Biochemist: A leucine sits on a helix in this site, one turn from a glutamate. The target is a bacterial protein, a putative PIN family toxin component of a toxin-antitoxin system, and the binder is a 65-residue minibinder.

The target sequence is: MKVVLDTNVLISATLVQGGNEDRLLHAWRRGAFKLVLSPPTLEEILHALSYPKIRQARWLRDEEVSLLVESLAEESLVVPGNITVNVCRDPEDDKFLSAALEGGAKYIVTGDKDLLTLRTYRNIQIVTPGAFLTILRQSEQR

The starting binder is: NYISTYRFNVVVEEDGRLTPVEVIVVVIGDRPIFILFANRPLSPEQKRQAREKGRRLLDEARRAQ

What holds them together?

Structural biologist: Every structure here is predicted, and every binding outcome is computed from those structures rather than measured. The binder lays its strands across the target's helices. Binder I24, V26, I28, I33, I35 and F37 cover a largely nonpolar surface that includes target P39, L42, V69 and that leucine, L46. Binder R7 and R31 form salt bridges with target E43 and E70, respectively.

Biochemist: Where does the binder edit V26->A stand relative to the start?

Structural biologist: Ahead, in predicted binding. On the second strand, valine touches target L46 and V69, whereas alanine keeps only L46. My inference is that space is tight here and a smaller side chain lets the sheet settle more comfortably. This becomes the working design.

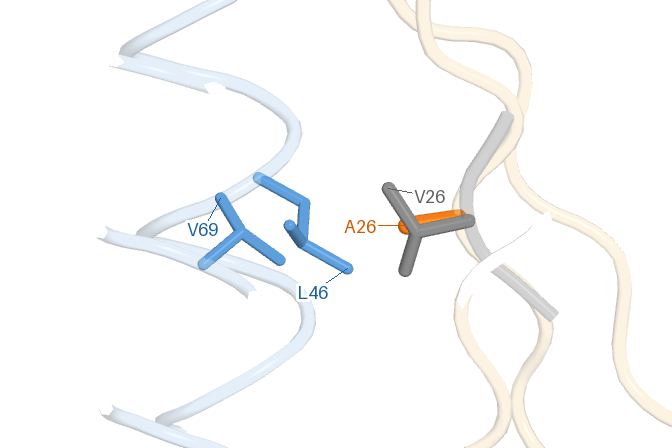
Binder edit V26->A, with the old side chain gray, the new one orange, and target L46 and V69 blue. The close-ups each come from a single predicted structure, whose polar contacts are dashed; the text follows the consensus of the predictions, so the two can differ.

Biochemist: Is the I24->S variant a stronger binder?

Structural biologist: No, it is predicted to be far weaker. Isoleucine on the second strand rests against target P39, L42 and E43. Serine only grazes L42, although binder T5 now meets target L46. A small polar group probably leaves this patch poorly covered, so I24 stays.

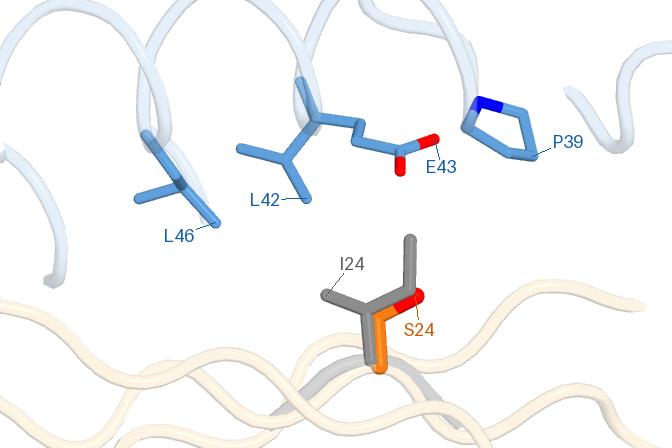
Binder edit I24->S with target P39, L42, E43 and L46.

Biochemist: How does N39->G compare with the working design in affinity?

Structural biologist: It falls short in the prediction. This loop asparagine hydrogen-bonds to target N82, while glycine merely brushes target P80. The cost may come from glycine loosening the loop as well as from the missing bond. N39 is kept.

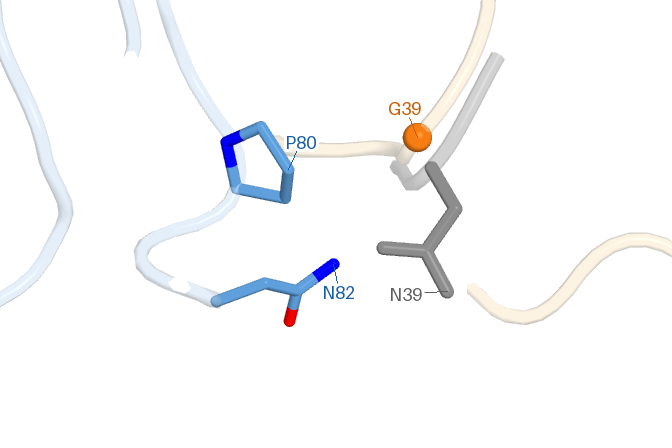
Binder edit N39->G with target P80 and N82.

Biochemist: I'm deciding whether to order A26->L. Does it bind better or worse?

Structural biologist: Far worse; predicted binding drops sharply. Alanine fits against target L46, but the leucine variant has no reliable docked arrangement, so its contacts cannot be read. Crowding is plausible, since even valine fares worse than alanine. A26 remains.

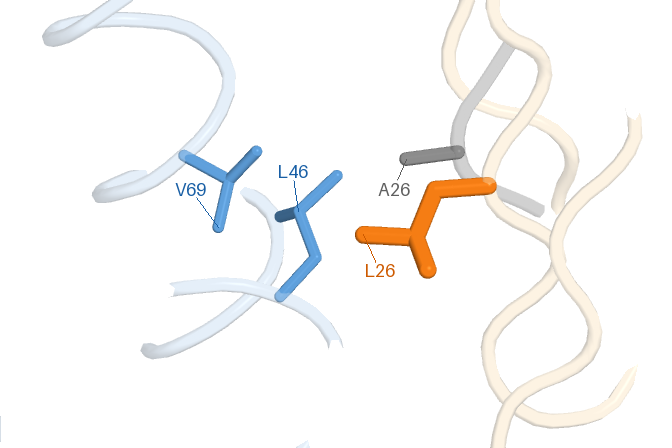
Binder edit A26->L with target L46 and V69.

Biochemist: What's the verdict on Y2->L, T5->I and P32->A together?

Structural biologist: Favorable: stronger modelled binding. On the first strand, threonine hardly reaches target L46, while isoleucine lies against both L46 and H47. In the opening loop, leucine gives up tyrosine's packing with target R55 and D62 and its hydrogen bond to the D62 backbone, only skimming S50 and R55. Position 32, on the third strand, has no lasting contact either way.

Binder I3 also trades packing against target S50 for a backbone hydrogen bond to it and reaches V65, while binder I28 meets target D62. Better nonpolar cover of L46 may help, but no edit can take sole credit. All three carry forward.

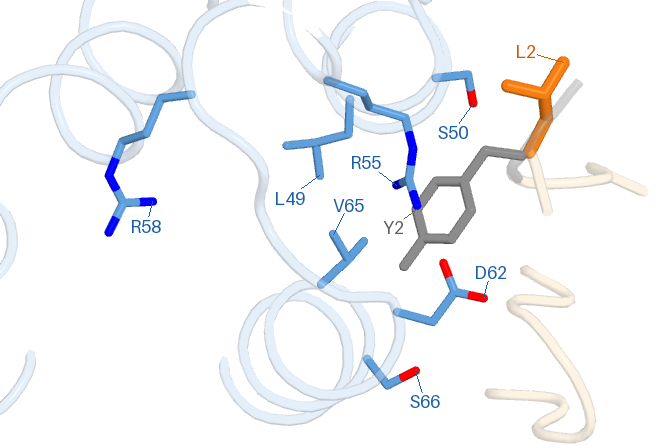
Binder edit Y2->L with target residues including S50, R55, R58 and D62.

Biochemist: True or false: N1->Q binds less tightly than the working design.

Structural biologist: False; computed binding is roughly equal. At the binder's tip, N1 makes a backbone hydrogen bond to target R55, whereas glutamine just grazes target S50. That bond appears to contribute little, and the edit is left out.

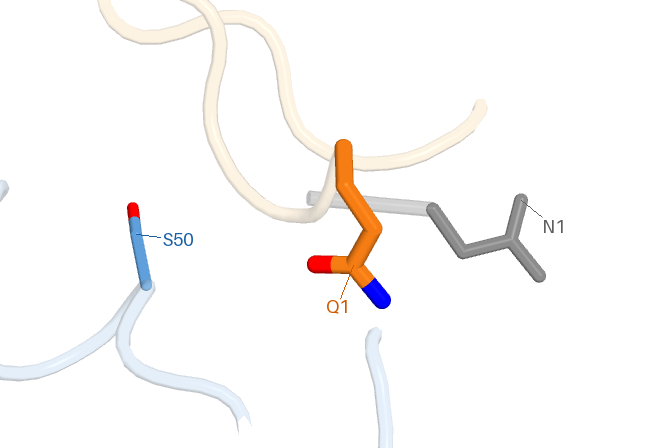
Binder edit N1->Q near target S50, with the old binder laid onto the new pose.

Biochemist: And where does N1->G stand?

Structural biologist: Level with the working design, by prediction. Glycine keeps the backbone bond to target R55, which needs no binder side chain. The position seems tolerant, and N1 stays.

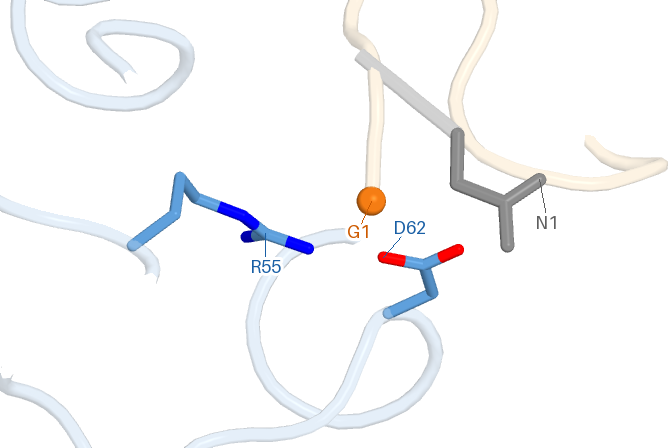
Binder edit N1->G with target R55 and D62.

Biochemist: Does I35->F make a stronger binder?

Structural biologist: Yes, it is predicted to be stronger. Isoleucine on the third strand contacts target L42 and A73; phenylalanine keeps both and adds V69 and L72. The ring probably fills this nonpolar space between helices more completely. Elsewhere, binder L2 gains a backbone hydrogen bond to target S50, and binder I3 rests against that serine again. Binder I3 and I28 lose target V65, and I28 also loses target D62. F35 joins the working design.

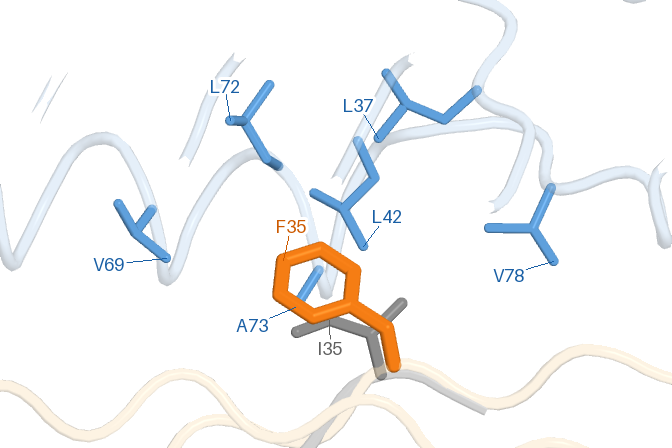
Binder edit I35->F with target residues including L42, V69, L72 and A73.

Biochemist: How does A38->S compare in affinity?

Structural biologist: It closely matches the working design in the model. Either loop residue makes only glancing contact with target P80, and the hydroxyl finds no target partner. A38 is retained.

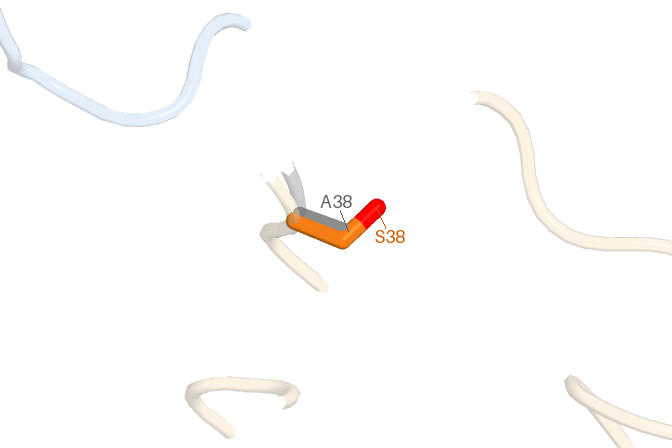
Binder edit A38->S, with no target residue close enough to be drawn.

Biochemist: If I order S4->H, E22->L and L36->N together, should I expect better or worse binding?

Structural biologist: Neither; expected binding is about the same. Position 4, on the first strand, has no steady hold on the target before or after. Leucine at 22, on the second, leans on target P39 as glutamate does, and both residues at 36, on the third, only brush target V78. The interface hardly changes, and none is adopted.

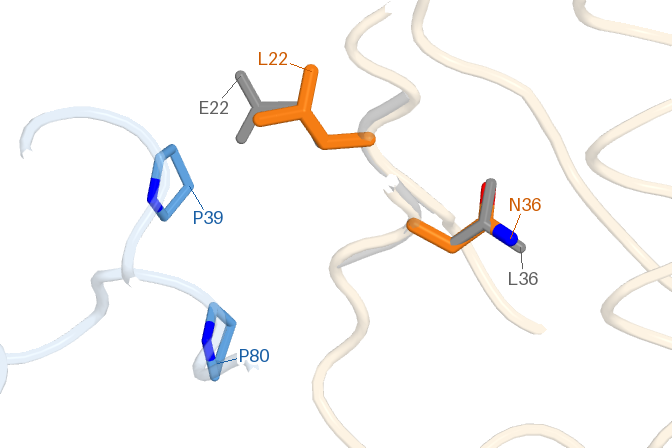
Binder edits E22->L and L36->N with target P39 and P80.

Biochemist: What's the verdict on a round combining E22->P, A26->G and R31->M?

Structural biologist: Unfavorable: weaker predicted binding. Proline loses target P39, and glycine scarcely reaches target L46. Methionine, on the third strand, still lies against target E70 but cannot form arginine's salt bridge. Binder L2 and I3 lose their hydrogen bond and packing, respectively, with target S50, though binder I28 and N39 gain contact with target V65 and P80. Proline and glycine also tend to destabilize strands, so the blame cannot be assigned. All three are dropped.

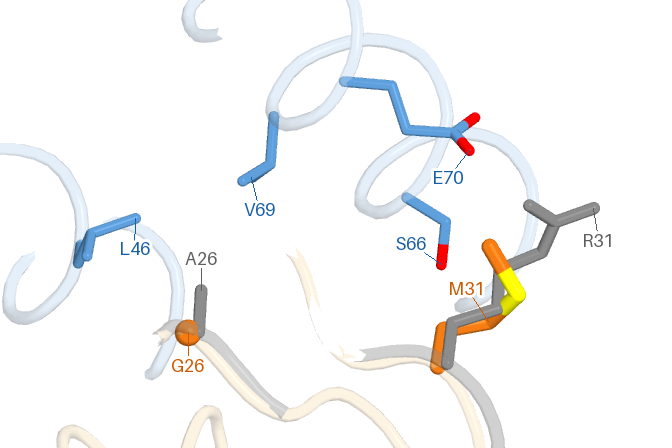
Binder edits R31->M and A26->G with target L46, S66, V69 and E70.

Biochemist: True or false: F37->Y binds less tightly.

Structural biologist: True, and the predicted loss is large. This third-strand phenylalanine nestles among target S38, P39, L42, V78 and P80. Tyrosine keeps them all and adds V79, so the contacts alone don't explain the result. Possibly its hydroxyl is buried without a hydrogen-bond partner to replace water. F37 stays.

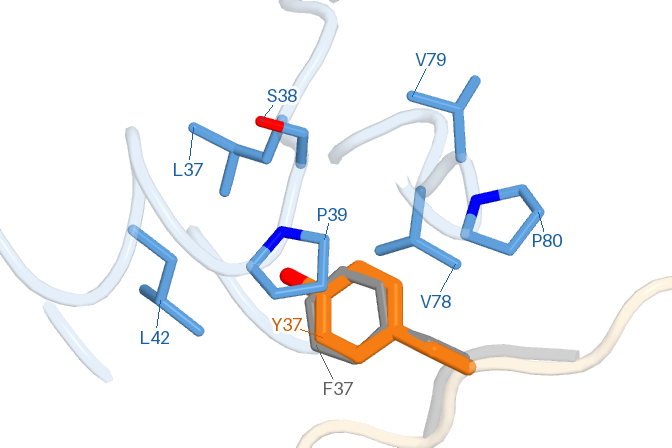
Binder edit F37->Y with target residues including P39, L42, V78, V79 and P80.

Biochemist: Where does A38->F stand against the working design?

Structural biologist: Behind it, in computed binding. The ring only skims target P80, as alanine does, and neighboring binder N39 loses its hydrogen bond to target N82. Since serine is tolerated here, I suspect the bulk disturbs the loop. The edit is set aside.

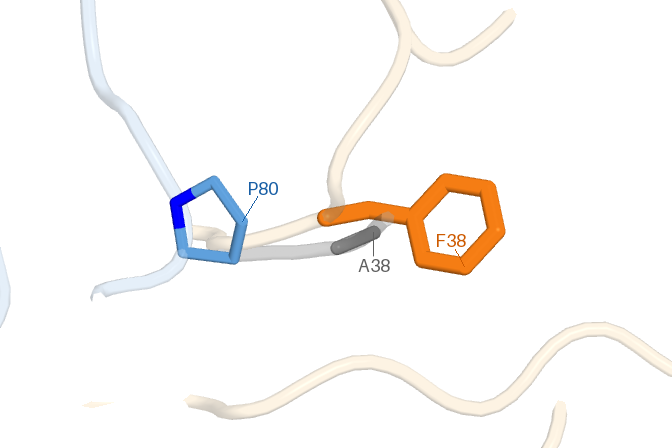
Binder edit A38->F with target P80.

Biochemist: Is a variant with E22->L, N39->A and K47->R stronger?

Structural biologist: No, it is predicted to bind about as well. Leucine preserves the contact with target P39, and binder position 47, in the helix, has no regular target contact with either side chain. Alanine loses the hydrogen bond to target N82, only brushing it and P80. Unless the other edits compensate, that bond is dispensable, which points toward flexibility as glycine's problem at 39. The working design is unchanged.

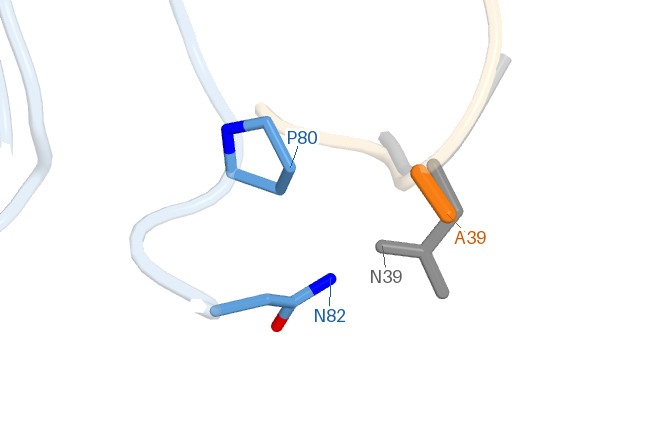
Binder edit N39->A with target P80 and N82.

Biochemist: How does the affinity of I33->F compare?

Structural biologist: The prediction is a close match. Both side chains reach from the third strand to target V69 and E70. Unlike the ring at binder position 35, this one finds no new partners, which may be why it adds nothing. I33 remains.

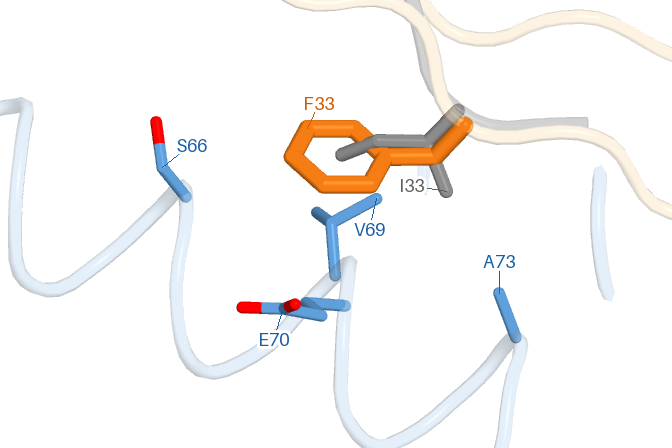
Binder edit I33->F with target S66, V69, E70 and A73.

Biochemist: Suppose I order I5->P, R7->G and A26->E in one design. Better or worse?

Structural biologist: Far worse; modelled binding falls steeply. Proline still touches target L46 and H47, but glycine removes the first strand's salt bridge to target E43, which now has the like charge of binder E22 close by. Glutamate at 26 presses a charged group against nonpolar target L46 and V69. Binder L2 loses target S50 and D62, and binder I3 loses target L46. Crowding, misplaced charge and a weakened strand could all contribute. Nothing from this round is kept.

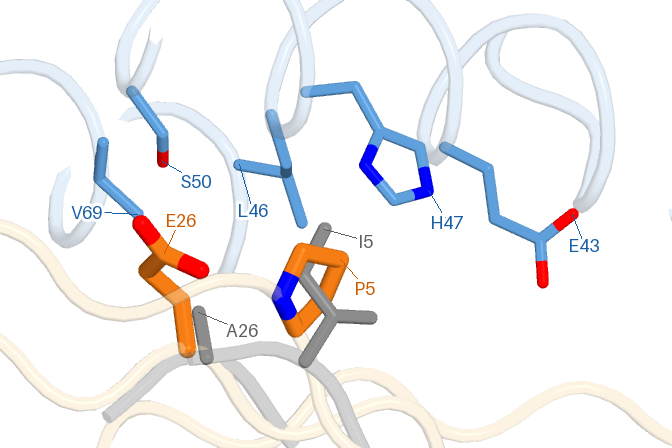
Binder edits I5->P and A26->E with target E43, L46, H47, S50 and V69.

Biochemist: True or false: R7->K weakens binding.

Structural biologist: False; the two are predicted to be roughly equal. Lysine preserves the salt bridge with target E43 and also lies against it, so either positive side chain seems to serve. R7 stays.

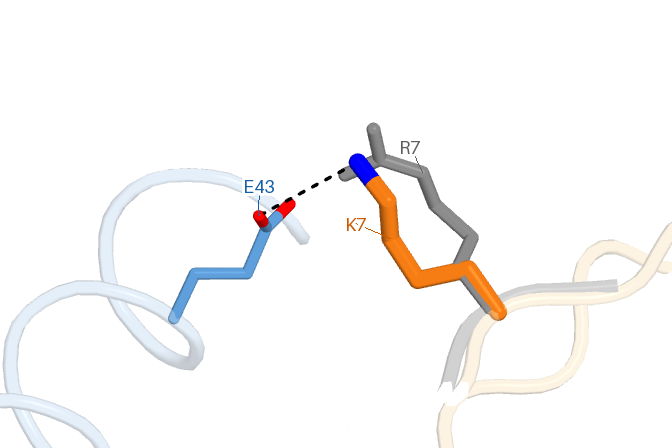
Binder edit R7->K with target E43.

Biochemist: Where does I5->M stand?

Structural biologist: Level, in predicted binding. Methionine covers target L46 and H47 as isoleucine does, and also reaches E43 without evident benefit. Both offer a sizeable nonpolar surface, which may be enough here. I5 is retained.

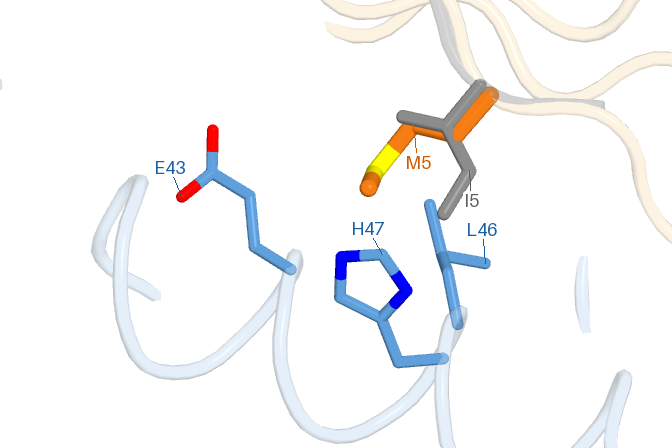
Binder edit I5->M with target E43, L46 and H47.

Biochemist: Which design comes out best overall?

Structural biologist: The one carrying Y2->L, T5->I, V26->A, P32->A and I35->F. It ranks far above the start in predicted binding, and its interface is modelled with confidence.

Its sequence is: NLISIYRFNVVVEEDGRLTPVEVIVAVIGDRAIFFLFANRPLSPEQKRQAREKGRRLLDEARRAQ

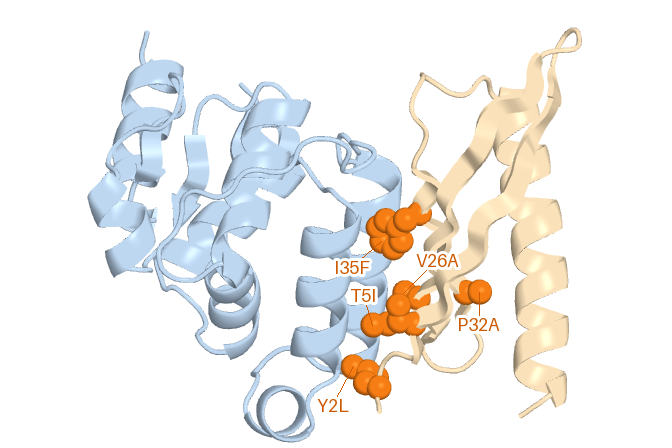
The whole final complex, with the target pale blue, the binder pale orange, and side chains that differ from the start as orange spheres.

Biochemist: So what does this target want from a binder?

Structural biologist: The predictions favor a nonpolar sheet face with carefully graded side chains. That means isoleucine at binder position 24 against target P39 and L42, a small alanine at 26 over target L46, phenylalanine at 35 between target L42 and L72, and phenylalanine at 37 beside target V78 and P80. Isoleucine or methionine suits binder position 5, and isoleucine or phenylalanine suits 33.

Around that core, the best design pairs positive residues at binder positions 7 and 31 with target E43 and E70, although those bridges are only ever removed alongside other edits. Binder positions 1, 4, 36 and 47 appear to tolerate the changes tried.

In the binder, the predictions argue against serine at 24, bulk at 26 or 38, tyrosine at 37 and glycine at 39. With less certainty, because those edits come in groups, they also discourage a charge at 26 and proline or glycine in the contacting strands.